# A helical minibinder against a bacterial YdhG-like protein

The target was a bacterial YdhG-like domain-containing protein: MLAEIQNYHSTFSLEEQVIAALIYQIISKNLIEAEHKIWHRHPVWFIEGNPIVGYSKQKKGIRLMFWSGADFEEKDLNILGEKFKDASIFYNSYSEINENDIVRWLEKSKKIQWDYKNLVKRKGQLVRL

The starting design was an 84-residue minibinder: GSSEPVTKKELRKAQRLLKSVEKRVKASGIDNAELKKRLRLLRRLLADVADLKKTDQERRIILNAFHILHAGFEKLFAALLAAQ

Predicted structure:
Amino acid sequence: MLAEIQNYHSTFSLEEQVIAALIYQIISKNLIEAEHKIWHRHPVWFIEGNPIVGYSKQKKGIRLMFWSGADFEEKDLNILGEKFKDASIFYNSYSEINENDIVRWLEKSKKIQWDYKNLVKRKGQLVRL
Amino acid sequence: GSSEPVTKKELRKAQRLLKSVEKRVKASGIDNAELKKRLRLLRRLLADVADLKKTDQERRIILNAFHILHAGFEKLFAALLAAQ
């Protein structure tokens, strides 16, 4: 785990640190082809420069967000982006994490991608890959 | 992907670590809210590692989280002991 991500987690409550550790391990195990870094002040995974999934501490809880998640046909990703194709879920306890769901969402995220990498180049037009 | 199953030896080690910290906290007489909160979480994590309804992958990840939090617990407890 990168030092900057360890530092990010260290600011959380104990329950939130467990949630973050579990999410980090599930993503890292199932997106081995991805690179990851702190981007926009929270951890984000990229495949060939395209953002795929990330998580952040919000007031409502730990948010897990998929950049193309609106097209996954997954009801539990119930926080939809207004402008783009992102979809999210919030966690407040590690017992709410369903690993099988996250693994399934990660597999969908490899096949269902919108081209966020080139969003600025296309002047805000989001294109399906 | 696959994960390695949590072994009986690994589970017994985590159980011994939890039992050790519970015994030492009781013997210390320290009454600290943060220490109690961490102890409750360690107990929950260990119970979930032992839960056979969870997948091997889930149990492995929760055991990793147990060890991270146990190390932080020992650091806090040592600091509290030193302050007595």
């Amino acid at each position: 785990m990168l030092a900057e991500i360890q530092n990010y987690h260290s600011t959380f409550s104990l329950e939130e640190q467990v949630i973050a550790a579990l999410i980090y391990q599930i993503i890292s195990k199932n997106l081995i082809e991805a690179e990851h870094k702190i981007w926009h002040r929270h951890p984000v995974w990229f495949i060939e420069g395209n953002p795929i999934v990330g998580y952040s501490k919000q007031k409502k809880g730990i948010r897990l967000m998929f950049w193309s998640g609106a097209d996954f046909e997954e009801k539990d990703l119930n926080i939809l982006g207004e402008k783009f194709k992102d979809a999210s879920i919030f966690y407040n306890s590690y017992s709410e994490i369903n690993e099988n769901d996250i693994v399934r969402w990660l597999e969908k995220s490899k096949k269902i991608q919108w081209d966020y990498k080139n969003l600025v180049k296309r002047k805000g037009q989001l294109v399906r890959l | 992907g696959s994960s390695e199953p949590v072994t009986k030896k690994e589970l017994r080690k985590a159980q011994r670590l939890l039992k050790s910290v519970e015994k030492r906290v009781k013997a210390s007489g320290i009454d600290n809210a943060e220490l109690k909160k961490r102890l409750r979480l360690l107990r929950r994590l260990l119970a979930d590692v032992a839960d056979l309804k969870k997948t091997d992958q889930e149990r492995r990840i929760i055991l990793n989280a147990f060890h991270i939090l146990h190390a932080g617990f020992e650091k806090l407890f040592a600091a509290l002991l030193a302050a007595q």

The site was largely helical. Target residues L14, V18, L22 and Y94 offered hydrophobic surface, bordered by the charged E15, K29 and E99. The binder met it with helices 2 and 3 and its N-terminal loop. All structures and binding effects described here came from computation, not measurement.

## The N-terminal loop and the two contact helices

Round 1 combined S2P, in the binder's loop, with I61V, in helix 3. S2 had grazed target K29, while I61 lay against L22, I26 and E99. The pair ranked better and became the running best. P2 rested on target E99 and V103, V61 met I97, and binder L69 moved from target V18 to L14. A stiffer loop or a smaller side chain at 61 may have improved the seating.

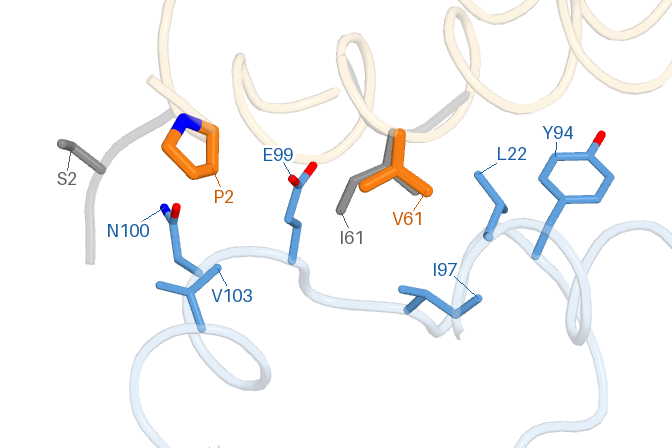
I61V and S2P near target L22, I97, E99 and V103, with the old binder laid onto the new pose; old side chains are gray, new ones orange and target residues blue. Dashes in these pictures mark polar contacts in a single prediction; the text counts only contacts that most of the models share.

Round 2 tried P2R and I68V. The proline had contacted target E99 and V103, and I68, in helix 3, had covered A21, L22 and Q25. The mutations were predicted to diminish binding. R2 only skimmed target K29 and N100, and V68 kept just A21. Lost packing probably outweighed a new hydrogen bond from binder Q57 to target N98.

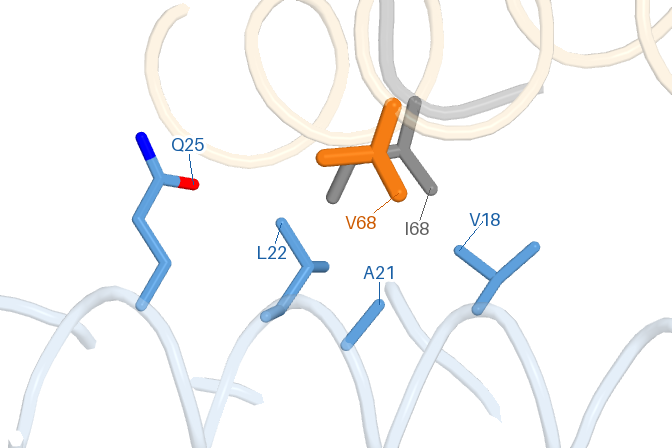
I68V beside target V18, A21, L22 and Q25.

In round 3, P2H replaced the same proline, and K37W replaced a helix 2 lysine lying on target L14. The variant ranked worse. It could not be placed reliably on the target, so contacts offered no explanation.

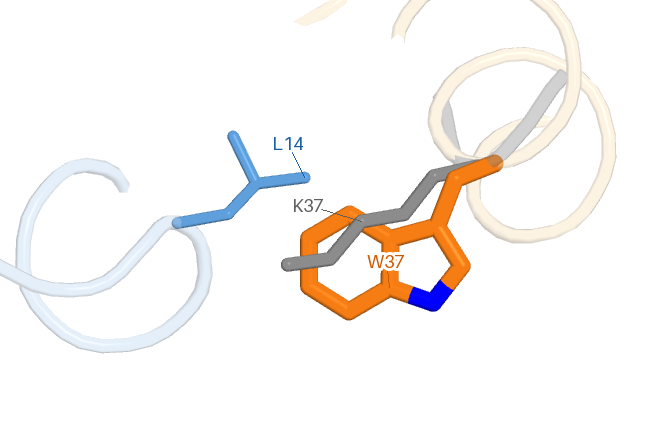
K37W near target L14, with the variant laid onto the earlier pose.

Round 4 introduced D48P and Q57E. D48, in helix 2, had brushed target Y94; Q57, in helix 3, had touched N98 and hydrogen-bonded to the I97 backbone. This design ranked far worse, and its binding mode was uncertain. Proline may have disrupted the helix, and glutamate lacks the amide with which glutamine donates hydrogen bonds.

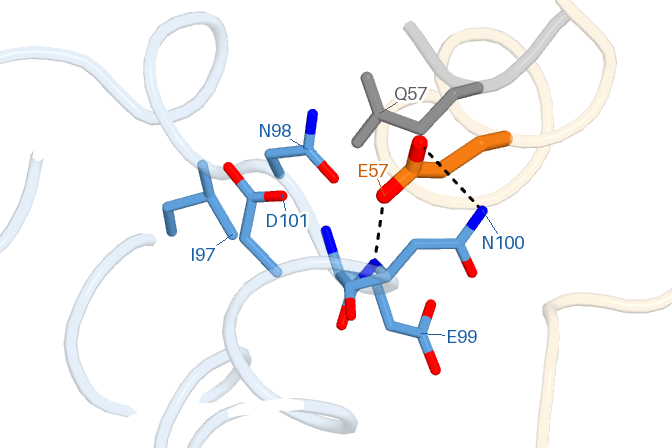
Q57E beside target I97, N98, E99, N100 and D101.

Round 5 changed that glutamine again, as Q57D, while V61I restored isoleucine where valine had met target I97. Predicted binding diminished, and no dependable pose emerged. A carboxylate near target E99 may have been repelled, or the extra bulk at 61 may have fitted poorly.

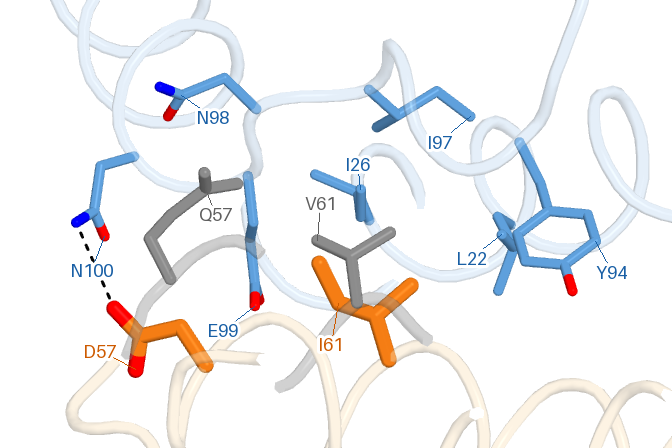
V61I and Q57D near target L22, I26, I97 and E99.

## The surface around target L14 and Y94

Round 6 paired E22V, at a helix 1 position without lasting target contact, with R38D, in helix 2, where arginine had leaned on target L14. The result ranked far worse. With no trustworthy model of the complex, the cause remained open.

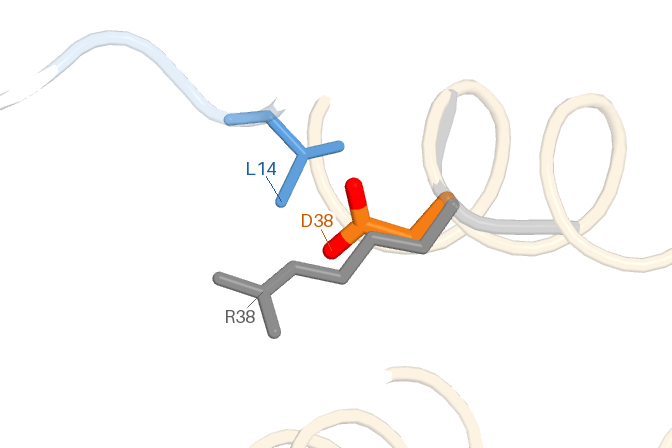
R38D near target L14, with the variant laid onto the earlier pose.

Round 7 put a tryptophan on each contact helix through R44W and A65W. R44 had lightly touched target E15 and Y94, and A65 had nestled against L22 and Y94. The pair was predicted to diminish binding greatly. No clear pose was found, though a large ring plausibly could not fit where alanine's methyl group had been.

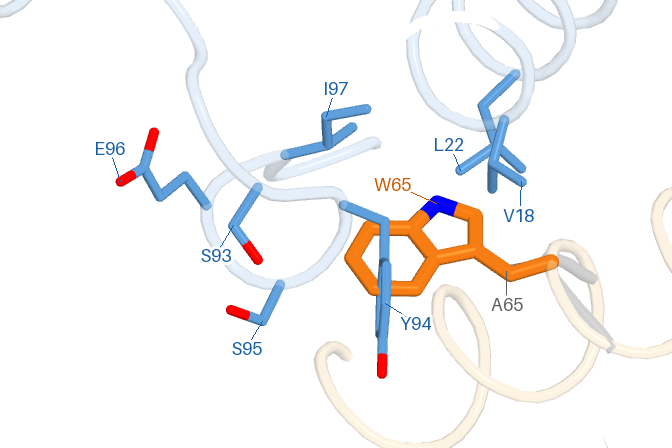
A65W near target V18, L22 and Y94, with the variant laid onto the earlier pose.

Round 8 tested S3N and L41F. S3, in the loop, had just reached target N100, and L41, in helix 2, had rested on L14. The ranking was about the same, and neither mutation was kept. F41 spread across target L14, E15, V18 and Y94, N3 still only grazed N100, and binder Q57 hydrogen-bonded to N100. These gains may have been offset as binder Q57, I68 and L69 lost their packing against N98, Q25 and L14, respectively.

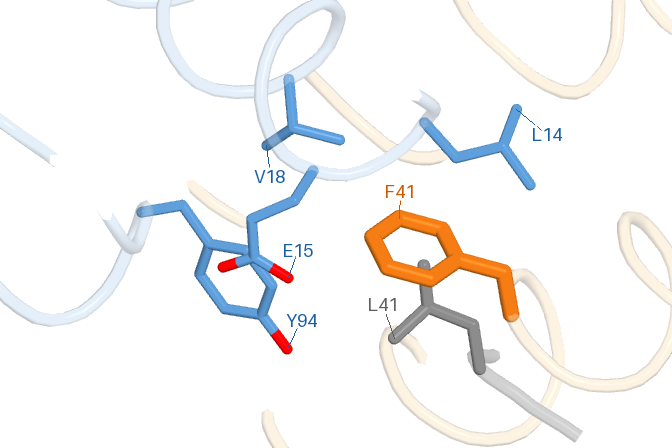
L41F among target L14, E15, V18 and Y94.

## Helix 3 along the target's N-terminal helix

Round 9 made R60A and V61L in helix 3, where R60 had brushed target E99 and V61 had contacted I97. The design ranked worse. A60 made no stable contact, and L61 lay on target Q25, I26 and E99 in a shifted pose. Helix 2 gained packing, but binder Q57, I62 and I68 came away from N98, Y94 and A21, respectively. As in round 5, a residue larger than valine may have seated helix 3 less well.

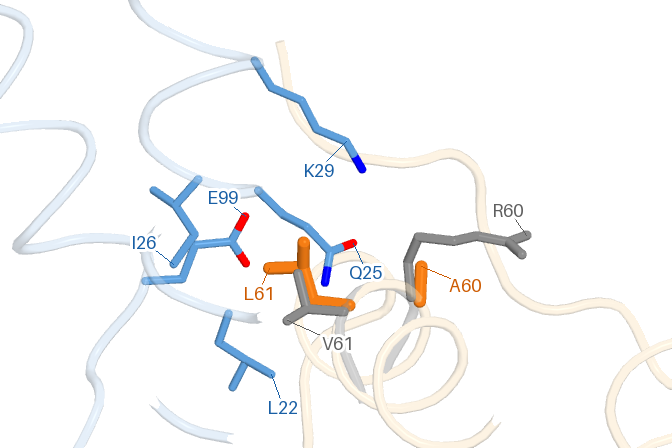
V61L and R60A near target Q25, I26 and E99, with the old binder laid onto the new pose.

In round 10, L41D and L69A replaced leucines in helices 2 and 3 that had both touched target L14. Modelled binding diminished, and the binder's placement was uncertain. Setting a charged aspartate against hydrophobic surface was a likely cost.

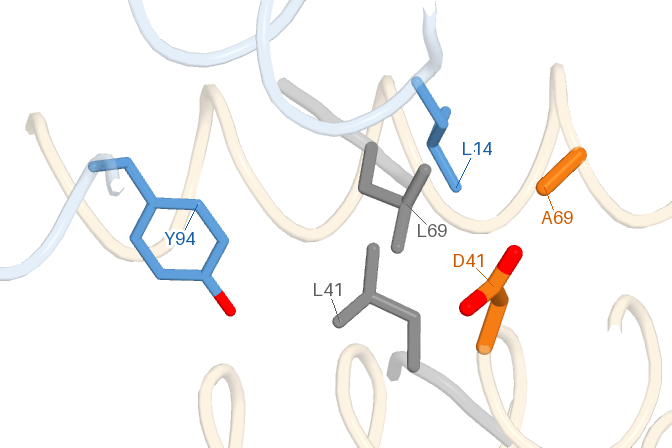
L41D and L69A near target L14 and Y94.

Round 11 brought in R38Q and I68Q. R38 had contacted target L14, and I68 had spanned A21, L22 and Q25. The variant ranked worse. It adopted a different pose, with Q68 on target L14 and Q38 lacking a steady partner. Together with round 2, this suggested that isoleucine at 68 helped hold helix 3 in register.

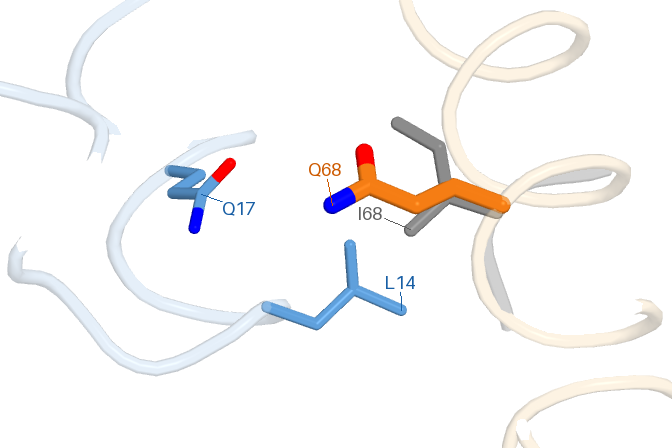
I68Q near target L14 and Q17, with the old binder laid onto the new pose.

Round 12 combined S3Q with N64M, in helix 3. The old contacts had been faint: S3 with target N100, and N64 with L22 and E99. Predicted binding was essentially unchanged, so the running best stood. Q3 hydrogen-bonded to target E99 and M64 lay against L22 and E99, yet these added contacts brought no evident benefit.

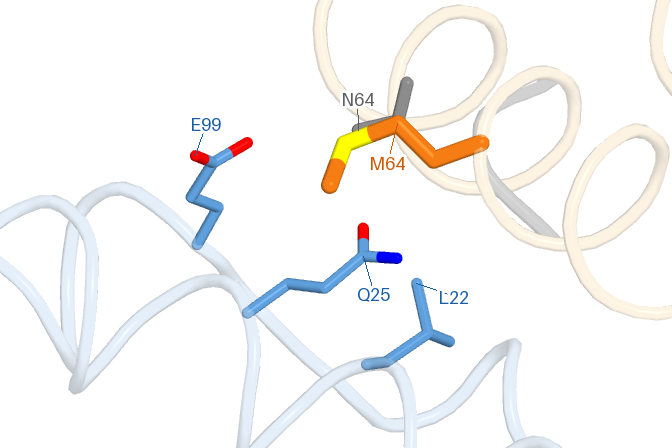
N64M beside target L22, Q25 and E99.

## Where helices 2 and 3 meet target V18 and Y94

Round 13 joined L45I, in helix 2, to L69A. L45 had rested on target Y94, and L69 on L14. The pair was predicted to boost binding greatly and became the running best. I45 kept Y94, A69 just grazed V18, and binder I68 gained V18 while K37 lost L14. Less bulk at 69 may have let helix 3 settle closer, although neither mutation was tested alone. In hindsight, L41D looked the likelier burden in round 10.

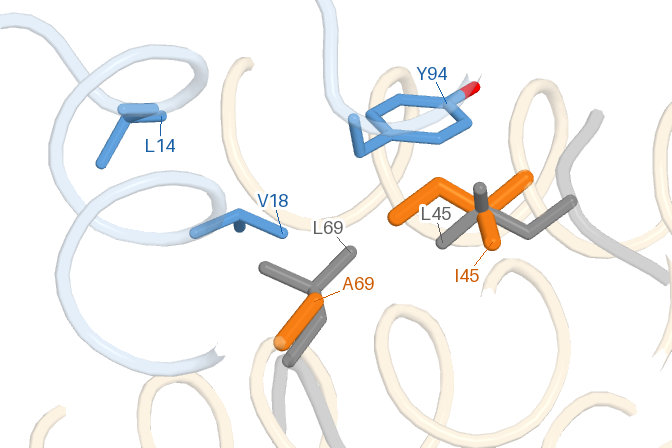
L45I and L69A near target L14, V18 and Y94.

Round 14 tried I45W and R60K. I45 had faced target Y94, whereas R60 had no persistent contact. This variant ranked far worse and gave no reliable pose. Crowding by tryptophan seemed a likelier cause than the conservative change at 60.

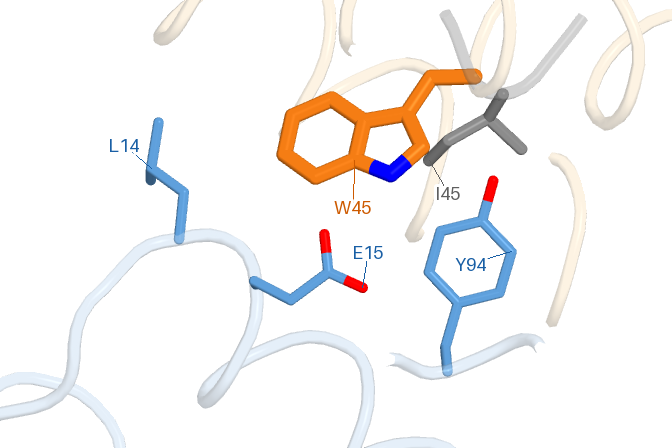
I45W near target L14, E15 and Y94.

In round 15, R38D and L41F altered helix 2 residues that had both lain on target L14. The ranking hardly moved, and the pair was not carried forward. D38 retained L14, and F41 again added E15, V18 and Y94. Binder N64 gained contacts with target L22 and Q25, but V61 lost I97 and I68 lost Q25, perhaps cancelling the gains. R38D was thus tolerable here, leaving its part in round 6 unclear.

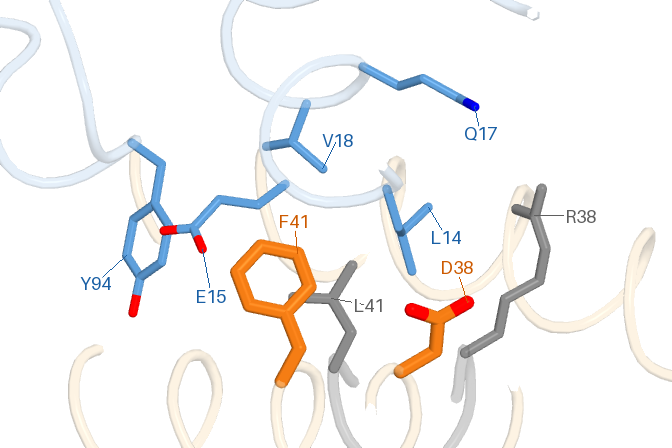
L41F and R38D near target L14, E15, V18 and Y94.

Round 16 applied S3N and L41F to the running best from round 13, in which S3 had skimmed target N100 and L41 had touched L14. The design ranked better, and both mutations entered the running best. N3 hydrogen-bonded to N100, F41 bridged L14, E15, V18 and Y94, and binder K37 regained L14. The same pair had been neutral in round 8, so I45 and A69 may have let it fit without sacrificing other contacts.

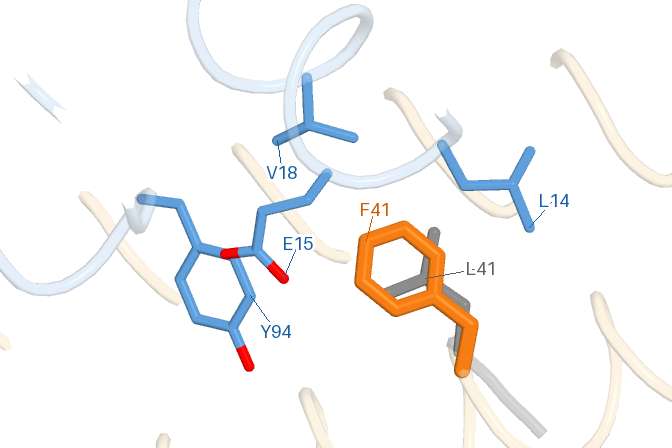
L41F beside target L14, E15, V18 and Y94.

Round 17 enlarged two helix 3 alanines through A65V and A69I. A65 had sat against target Y94, and A69 had brushed V18. Predicted binding diminished sharply. The pose shifted, putting V65 on V18 and I69 on L14. The binder's loop lost its contacts with E99 and N100, and binder E58 came near the like charge of target E99. The added bulk probably pushed the helix out of place.

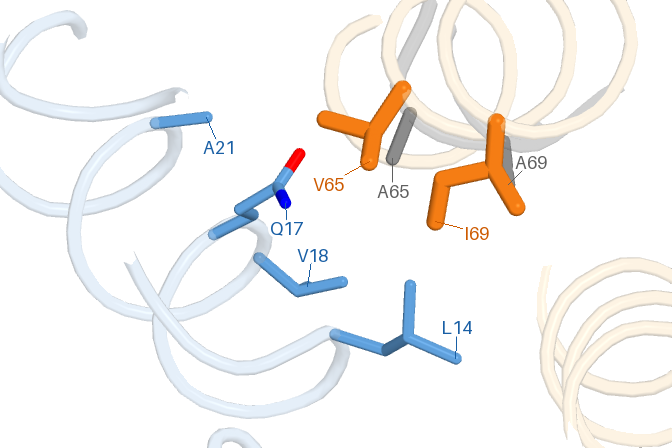
A65V and A69I near target L14, Q17, V18 and A21, with the old binder laid onto the new pose.

Round 18 paired A69I with E34D, in helix 2. A69 and E34 had made only glancing contact with target V18 and L14, respectively. The variant ranked far worse. I69 pressed on V18, while D34 had no lasting partner. Since A69I accompanied large losses here and in round 17, bulk at 69 was the likelier cause, despite its fuller contact.

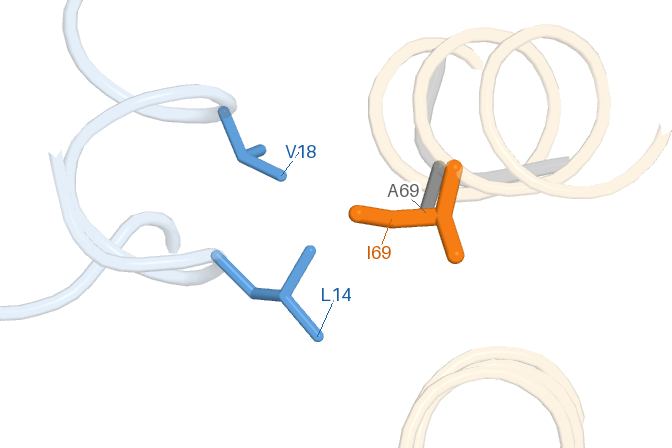
A69I beside target L14 and V18.

## The interface as a whole

The best design overall came from round 16. It carried S2P, S3N, L41F, L45I, I61V and L69A, ranked far better than the start and had a confidently predicted interface.

Its sequence was: GPNEPVTKKELRKAQRLLKSVEKRVKASGIDNAELKKRLRFLRRILADVADLKKTDQERRVILNAFHIAHAGFEKLFAALLAAQ

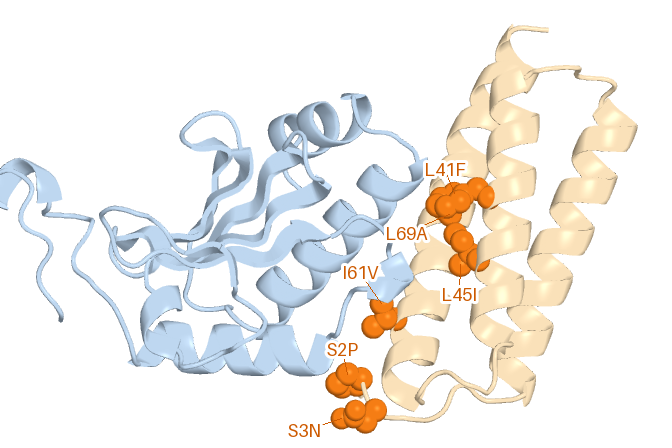
The final complex, with the target pale blue, the binder pale orange and side chains that differ from the start as orange spheres.

The predictions favored a hydrophobic face with carefully graded side-chain sizes. On binder helix 2, this meant an aromatic F41 across target L14, V18 and Y94 and a branched I45 on Y94, flanked by a salt bridge from R44 to target E15 and a hydrogen bond from D48 to Y94. On helix 3, it meant a compact V61 against target L22 and I97, I62 on Y94 and S95, a full-sized I68 along V18, A21, L22 and Q25, and alanines at 65 and 69. At the rim, binder P2 and the neutral amides N3 and Q57 suited the target's stretch from N98 to N100.

The predictions disfavored variants with extra bulk at binder positions 45, 61, 65 or 69, acids at 41 or 57, a smaller or polar residue at 68, or proline within helix 2. Because the mutations came in pairs, these preferences remained inferences, and their value could depend on the rest of the face.